# Side-chain replacements in a nanobody against a DUF952 protein

The starting design is a 114-residue nanobody (VHH) for which no reliable placement on the target is found. The target is a DUF952 domain-containing protein from a Chloroflexota bacterium. All structures and binding effects described here come from computation rather than measurement.

Target sequence: MVVHTLQTLRYGDLIYHILPRADWKTAKKTGDYRPASLESQGFIHFSRAEQVLQVAENFYSGMKDLLLLTVAVDKLKDEVRYEDLLGEGQFFPHLYGPLNLDAVVAVDQFSLDDTGKFALPQKA

Starting nanobody: QVQLVESGGGLVQAGGSLRLSCAASGSISFIYNMGWYRQAPGKQRELVAAITYPGDIYYADSVKGRFTLSRDNAKNTVYLQMNSLKPEDTAVYYCNVKKNREYWGQGTQVTVSS

In silico complex, binder last:
Amino acid sequence: MVVHTLQTLRYGDLIYHILPRADWKTAKKTGDYRPASLESQGFIHFSRAEQVLQVAENFYSGMKDLLLLTVAVDKLKDEVRYEDLLGEGQFFPHLYGPLNLDAVVAVDQFSLDDTGKFALPQKA
Amino acid sequence: QVQLVESGGGLVQAGGSLRLSCAASGSISFIYNMGWYRQAPGKQRELVAAITYPGDIYYADSVKGRFTLSRDNAKNTVYLQMNSLKPEDTAVYYCNVKKNREYWGQGTQVTVSS
């Protein structure tokens, strides 16, 4: 049965991206966001809400001055595909094109706590 | 499963440059991060620079603008170009690779004299 391919590809309306503040500053100047992965891998890495902290610990541990973008999938100009490129049974959203900034619905500080661990921004 | 080969450390006068390299081999598919940490005597090991699997490059504030991290994907090698070196950059520099666990090089000494 191949049910996993269909069910795991539909998770919600919002996807999340961690980036350094400096890269967001550059994106605001140029009008879209084109991280190095777009050239080197062909897509931008995103996370589902429940994947954010795991991604932070895996890829951003020890880093400071980070932001968390909340992005509305229905406002994106380019295709989102949910893929398991790490082979771990977990599908991540990948945007196959630059991030148009009008799809960004929130920008939050994404800070380490006193123990060096990430915490999700508090929502109102 | 991952082997790291570091090179490029040494003694240099303040204002000088060094280039560190770290080649990763073995089970190197899907490396999450590659980068450099450093540890000065009496201090905790700190992250200096890293390139992540998503493609972000991070620099500690103390080195930003002076150090440049680059990666050669064909060789699975990262380079740390260290310019405008200061005595406070003196430390053992460790290559770090993260896959599903962390791997560390043996360290290479960088000594910056005044």

Residues are numbered sequentially along each chain, not by an antibody scheme. Each mutant is built on and compared with the best design so far, called the reference.

## 1. Tyr32Lys

Under Tyr32Lys, the interface with the target is predicted to become stronger. The binder now adopts a defined pose, with Lys32 of CDR1 lying against target Asn58 and Phe59 and forming a salt bridge with target Glu88. Lysine offers a hydrocarbon stem for packing and a charged tip, which may help settle the loop, although the starting design gives no dependable contacts for comparison. This mutant becomes the reference.

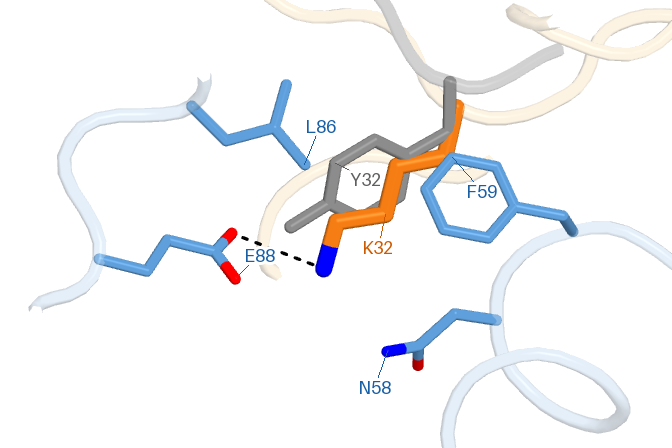
Tyr32Lys near target Asn58, Phe59, Leu86 and Glu88, with the old side chain gray, the new one orange and target residues blue. The close-ups each come from a single predicted structure, whose polar contacts are dashed; only those that persist from model to model count as bonds in the text.

## 2. Pro54Phe

For Pro54Phe, the model expects binding to rise sharply. Proline at this CDR2 position touches target His45 and Phe59. Phenylalanine keeps these partners and also reaches target Val55 and Tyr60, probably filling a hydrophobic, largely aromatic pocket more completely. This evidently outweighs the loss of contact between binder Tyr53 and target Leu86. The replacement is carried forward.

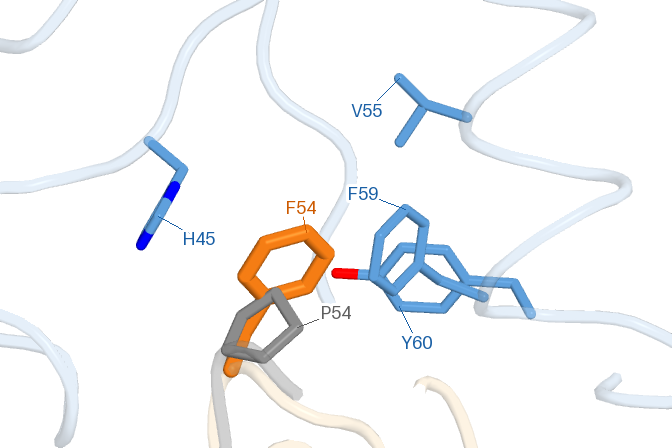
Pro54Phe with target His45, Val55, Phe59 and Tyr60.

## 3. Asn33Gln/Gly55Glu/Asp56His

Following Asn33Gln/Gly55Glu/Asp56His, the modelled complex shows improved binding. In CDR1, the longer Gln33 retains asparagine's hydrogen bond to the backbone of target Phe59 and adds one to that of Ser61. In CDR2, Gly55 only grazes target Ala36, whereas Glu55 rests on it and hydrogen-bonds to Ser40.

His56 removes a negative charge near target Asp23, preserves the contacts with target Pro20 and Tyr60, and adds packing against Leu19 and a hydrogen bond to Tyr33. The backbone of binder Tyr53 also gains a hydrogen bond to target Gln41. Each replacement could contribute, but their effects cannot be separated. All three enter the reference.

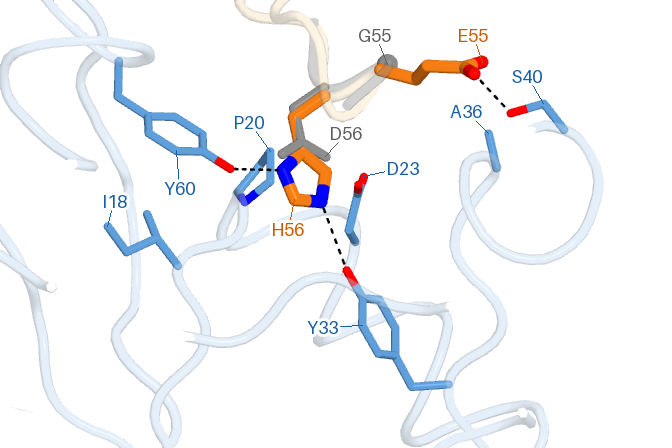
Asp56His and Gly55Glu with target Ile18, Pro20, Asp23, Tyr33, Ala36, Ser40 and Tyr60.

## 4. Lys98Tyr

The Lys98Tyr variant probably binds the target about as well as the reference, by prediction. In CDR3, lysine touches target Ser61, while tyrosine touches Asn58 instead. One modest contact with a polar residue seems to substitute for another, and Lys98 is retained.

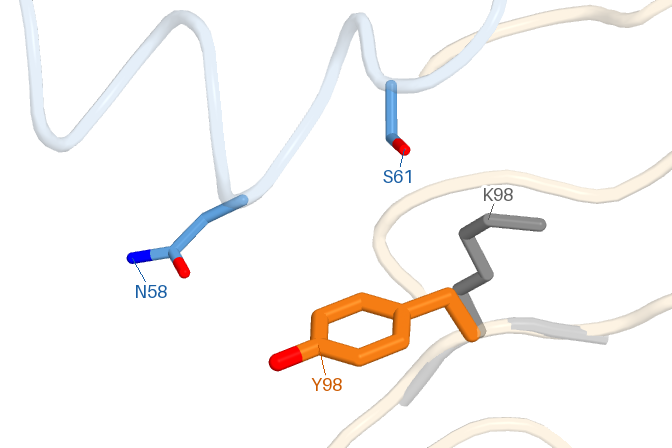
Lys98Tyr with target Asn58 and Ser61.

## 5. His56Arg/Tyr58Met/Lys98Leu

His56Arg/Tyr58Met/Lys98Leu leaves the nanobody a much weaker predicted binder. Arg56 looks well suited locally: it forms a salt bridge with target Asp23, keeps the hydrogen bonds to Tyr33 and Tyr60, and adds others to His17 and the Ile18 backbone, although it leaves Pro20. Binder Met58 trades target Met63 and Lys64 for Ser61, and Leu98 finds no lasting partner.

The pose also moves, and binder Lys32 leaves target Asn58 and Phe59 while pairing with Glu88. New polar bonds apparently fail to compensate for the rearranged packing. The reference stands.

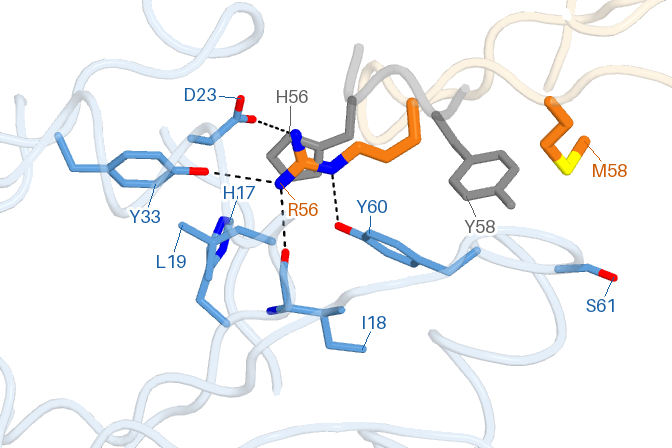
His56Arg and Tyr58Met with target His17, Ile18, Leu19, Asp23, Tyr33, Tyr60 and Ser61.

## 6. Thr52Val/Phe54Val/Glu55Tyr

Predicted affinity following Thr52Val/Phe54Val/Glu55Tyr turns out far lower. In CDR2, Val52 meets target Phe59 where threonine meets Tyr60 and Met63, and the short Val54 no longer reaches target Val55. Binder Tyr55 abandons target Ala36 and Ser40 for Pro20, Asp23, Tyr60 and Met63.

In the displaced pose, binder His56 moves to target Ala36, losing Leu19, Pro20 and Tyr33. Binder positions 55 and 56 thus roughly exchange sites, which, together with the underfilled pocket, may explain the decline. The mutant is discarded.

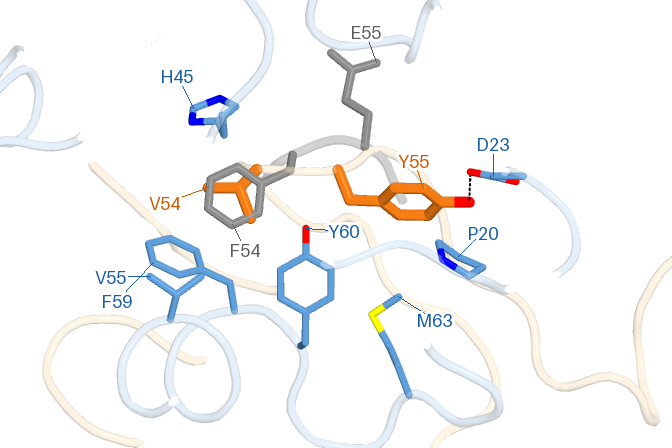
Glu55Tyr and Phe54Val with target Pro20, Asp23, His45, Val55, Phe59, Tyr60 and Met63.

## 7. Gln33Thr/Thr52Arg/His56Phe

Under Gln33Thr/Thr52Arg/His56Phe, the interface is expected to become much weaker. No reliable pose remains, so any explanation rests on the reference contacts. Thr33 may be too short to reach the target backbone, Arg52 brings bulk and charge to a site against target Tyr60 and Met63, and Phe56 cannot form histidine's side-chain hydrogen bonds. None is kept.

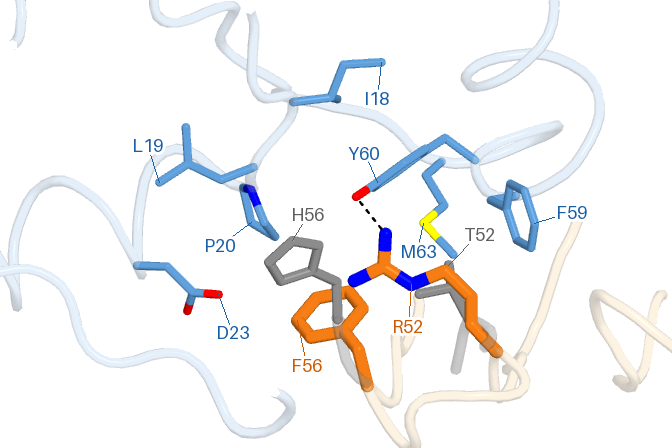
His56Phe and Thr52Arg with target Ile18, Leu19, Pro20, Asp23, Phe59, Tyr60 and Met63.

## 8. Thr52Val/Tyr53Leu/His56Tyr

For Thr52Val/Tyr53Leu/His56Tyr, the model expects binding to fall steeply. Val52 preserves threonine's contacts. Leu53 lies against target Phe59 and Tyr60, but the backbone hydrogen bond to Gln41 disappears. Tyr56 holds only target Pro20, suggesting that the larger ring cannot reproduce histidine's fit.

The binder also repositions, separating its Lys32 from target Asn58, its Gln33 from target Ser61 and its Phe54 from target Val55. The reference is unchanged.

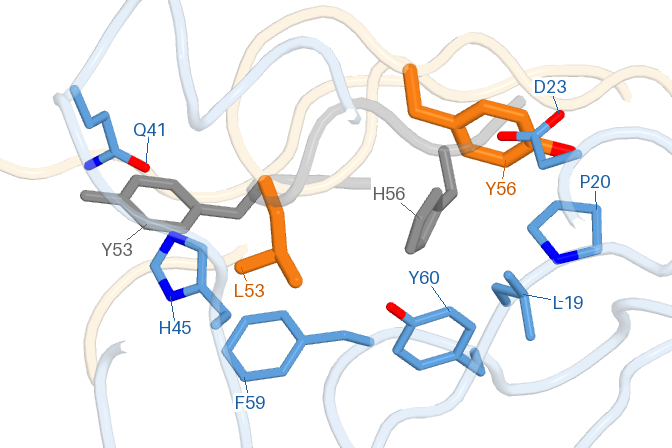
His56Tyr and Tyr53Leu with target Leu19, Pro20, Asp23, Gln41, His45, Phe59 and Tyr60.

## 9. Tyr58Gly

Following Tyr58Gly, the modelled complex shows essentially unchanged binding. The CDR2 tyrosine covers target Met63 and Lys64, whereas glycine merely brushes Met63. Since the whole side chain can go, its contact with these flexible loop residues probably contributes little. With no gain, Tyr58 stays.

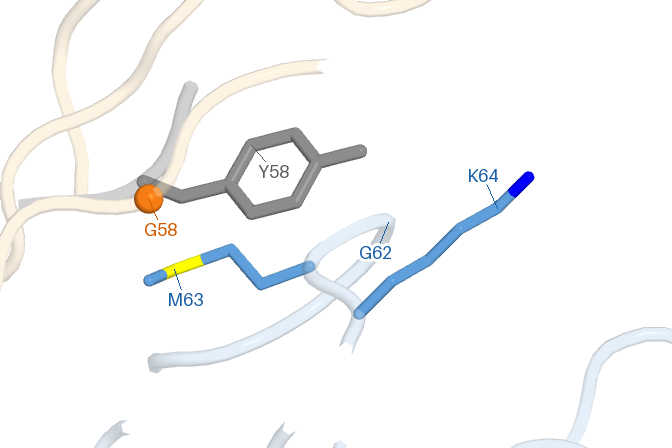
Tyr58Gly with target Gly62, Met63 and Lys64.

## 10. Phe54Pro

The Phe54Pro variant is predicted to bind the target far worse. Proline still touches target His45, Phe59 and Tyr60 but falls short of Val55. Binder Glu55 trades packing on target Ala36 for Gln41, while binder Thr52 and Tyr53 pick up target Phe59 and Leu86, respectively. This single reversion confirms the importance of Phe54 in the model, probably because its ring fills the pocket. Phenylalanine is retained.

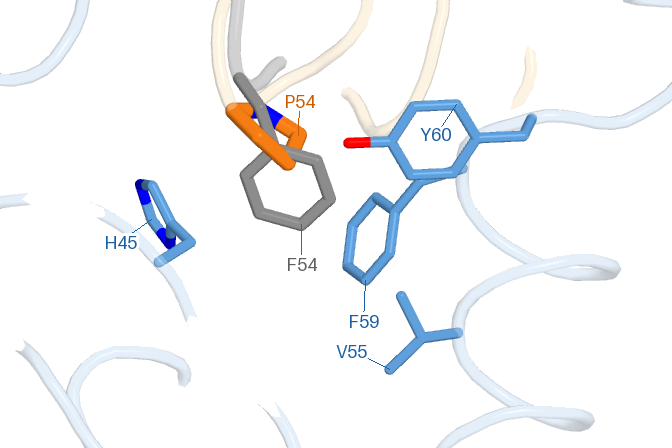
Phe54Pro with target His45, Val55, Phe59 and Tyr60.

## 11. Tyr53Arg/Phe54Leu/Tyr58Phe

Tyr53Arg/Phe54Leu/Tyr58Phe makes the nanobody a considerably weaker binder in the computation. Arg53 stays against target Phe59 but lacks the backbone hydrogen bond to Gln41. Leu54, like proline and valine, misses target Val55, while binder Phe58 keeps tyrosine's contacts. Hydrophobicity alone may be insufficient at position 54, although Arg53 could share responsibility. The mutant is not adopted.

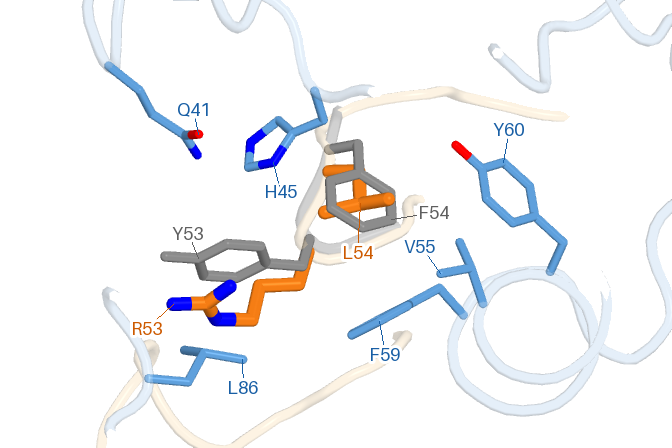
Phe54Leu and Tyr53Arg with target Gln41, His45, Val55, Phe59, Tyr60 and Leu86.

## 12. Tyr53Arg/Phe54Trp/Glu55Asp

Computed affinity following Tyr53Arg/Phe54Trp/Glu55Asp is much lower. Here Arg53 keeps both the Gln41 backbone bond and the Phe59 contact on the target. Trp54 retains target Val55, hydrogen-bonds to His45 and reaches Phe92, but loses Tyr60. Asp55 keeps target Ala36 and Ser40 and adds Ser37 and Gln41.

These contacts do not readily explain so large a decline. Tryptophan may be oversized, or the charged Arg53 may be a poor neighbour for target Phe59. The reference stands.

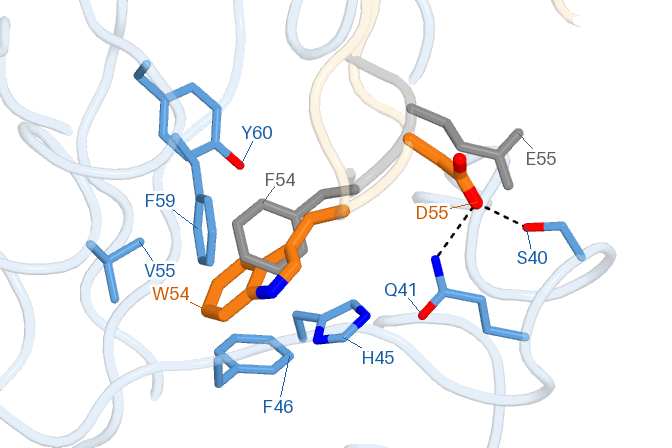
Phe54Trp and Glu55Asp with target Ser40, Gln41, His45, Phe46, Val55, Phe59 and Tyr60.

## 13. Ile57Phe

Under Ile57Phe, the predicted interface becomes neither appreciably stronger nor weaker. This CDR2 isoleucine only skims target Pro20, and phenylalanine only skims Pro20 and Met63. The position seems too peripheral for a larger ring to help, and Ile57 remains.

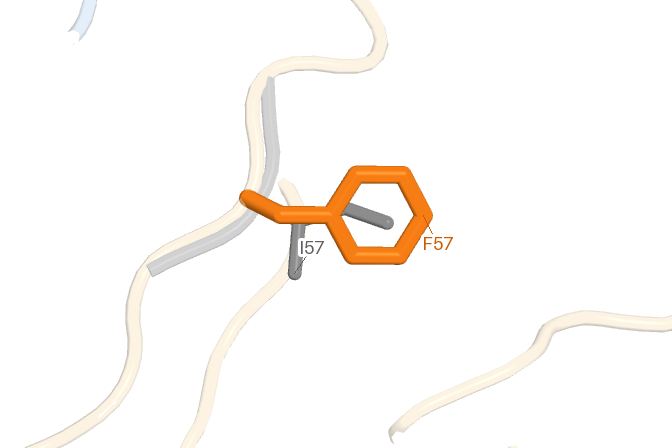
Ile57Phe, with no target residue near enough to be drawn.

## 14. Thr52Ala/Tyr53Asn/Tyr58Phe

For Thr52Ala/Tyr53Asn/Tyr58Phe, the model expects binding to fall substantially. The smaller Ala52 keeps target Tyr60 but loses Met63. Asn53 gains a hydrogen bond to target Tyr60 while the backbone bond to Gln41 is lost. Binder Phe58 leaves target Lys64 and spreads over Pro20, Tyr60, Met63 and Leu66.

Meanwhile, binder Phe54 loses target His45 and Val55, and framework Leu47 loses target Gly62. Neighbouring replacements may therefore unseat Phe54 even when it is itself unchanged. None is carried forward.

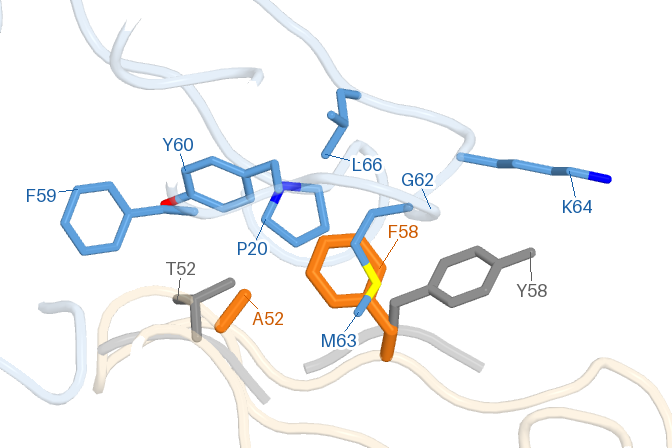
Tyr58Phe and Thr52Ala with target Pro20, Phe59, Tyr60, Gly62, Met63, Lys64 and Leu66.

## 15. Lys32Arg/His56Pro/Tyr58Arg

Following Lys32Arg/His56Pro/Tyr58Arg, the modelled complex shows severely impaired binding. The nanobody has no dependable placement, so new contacts cannot be assigned. Pro56 is a plausible cause, since it lacks histidine's hydrogen-bonding groups and constrains the CDR2 backbone. Arg32 conserves charge but alters shape, and Arg58 adds positive charge at a position facing target Lys64, so either may also contribute. The mutant is discarded.

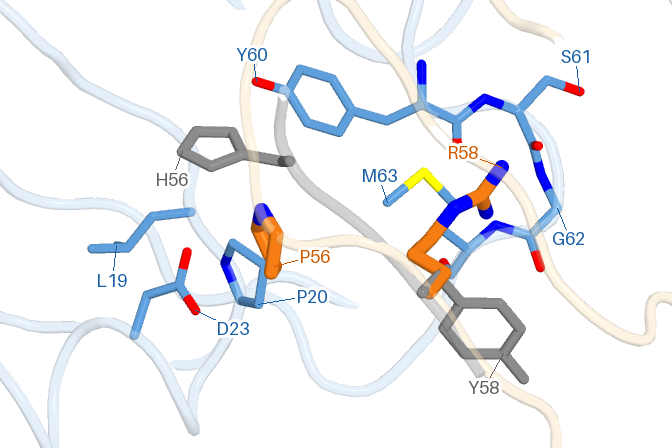
His56Pro and Tyr58Arg, laid onto the reference pose, with target Leu19, Pro20, Asp23, Tyr60, Ser61, Gly62 and Met63.

## 16. Phe30Asn

The Phe30Asn variant is expected to bind the target about equally well. Both side chains at this CDR1 position touch target Leu86, which binder Tyr53 also contacts in the mutant. An aromatic ring appears unnecessary here, but the replacement brings no advantage and Phe30 is kept.

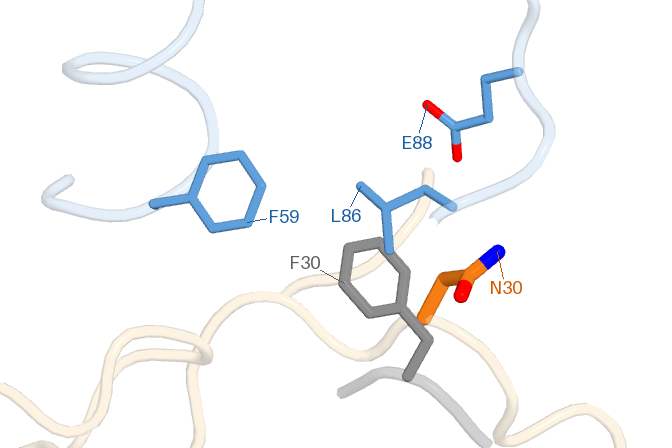
Phe30Asn with target Phe59, Leu86 and Glu88.

## The best design and what the target favors

The best design is mutant 3, which carries Tyr32Lys/Asn33Gln/Pro54Phe/Gly55Glu/Asp56His. It has a confidently modelled interface and is predicted to bind far better than the starting nanobody.

Final nanobody: QVQLVESGGGLVQAGGSLRLSCAASGSISFIKQMGWYRQAPGKQRELVAAITYFEHIYYADSVKGRFTLSRDNAKNTVYLQMNSLKPEDTAVYYCNVKKNREYWGQGTQVTVSS

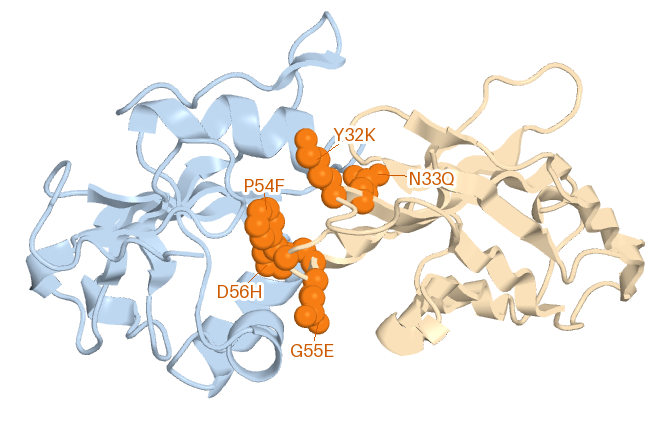
The final complex, with the target pale blue, the binder pale orange and side chains that differ from the start as orange spheres.

The predictions favor an interface carried mainly by CDR2 around target Phe59 and Tyr60. The clearest preference is for phenylalanine at binder position 54, spanning target His45, Val55, Phe59 and Tyr60. In CDR1, they favor Lys32 against target Asn58 and Phe59; its early salt bridge with Glu88 is absent from the final interface.

Around this core, the predictions favor polar side chains of suitable reach, although these are supported only as a group: binder Gln33 for the backbone of target Phe59 and Ser61, binder Glu55 for target Ser40, and binder His56 for target Tyr33 and Tyr60, without a negative charge beside Asp23. Binder Thr52 and Tyr53 are best retained, since every combination altering them fares much worse. Binder positions 30, 57, 58 and 98 tolerate the single replacements tried.

The predictions disfavor shrinking Phe54, combinations that replace it or His56, and added contacts that come at the cost of displacing CDR2.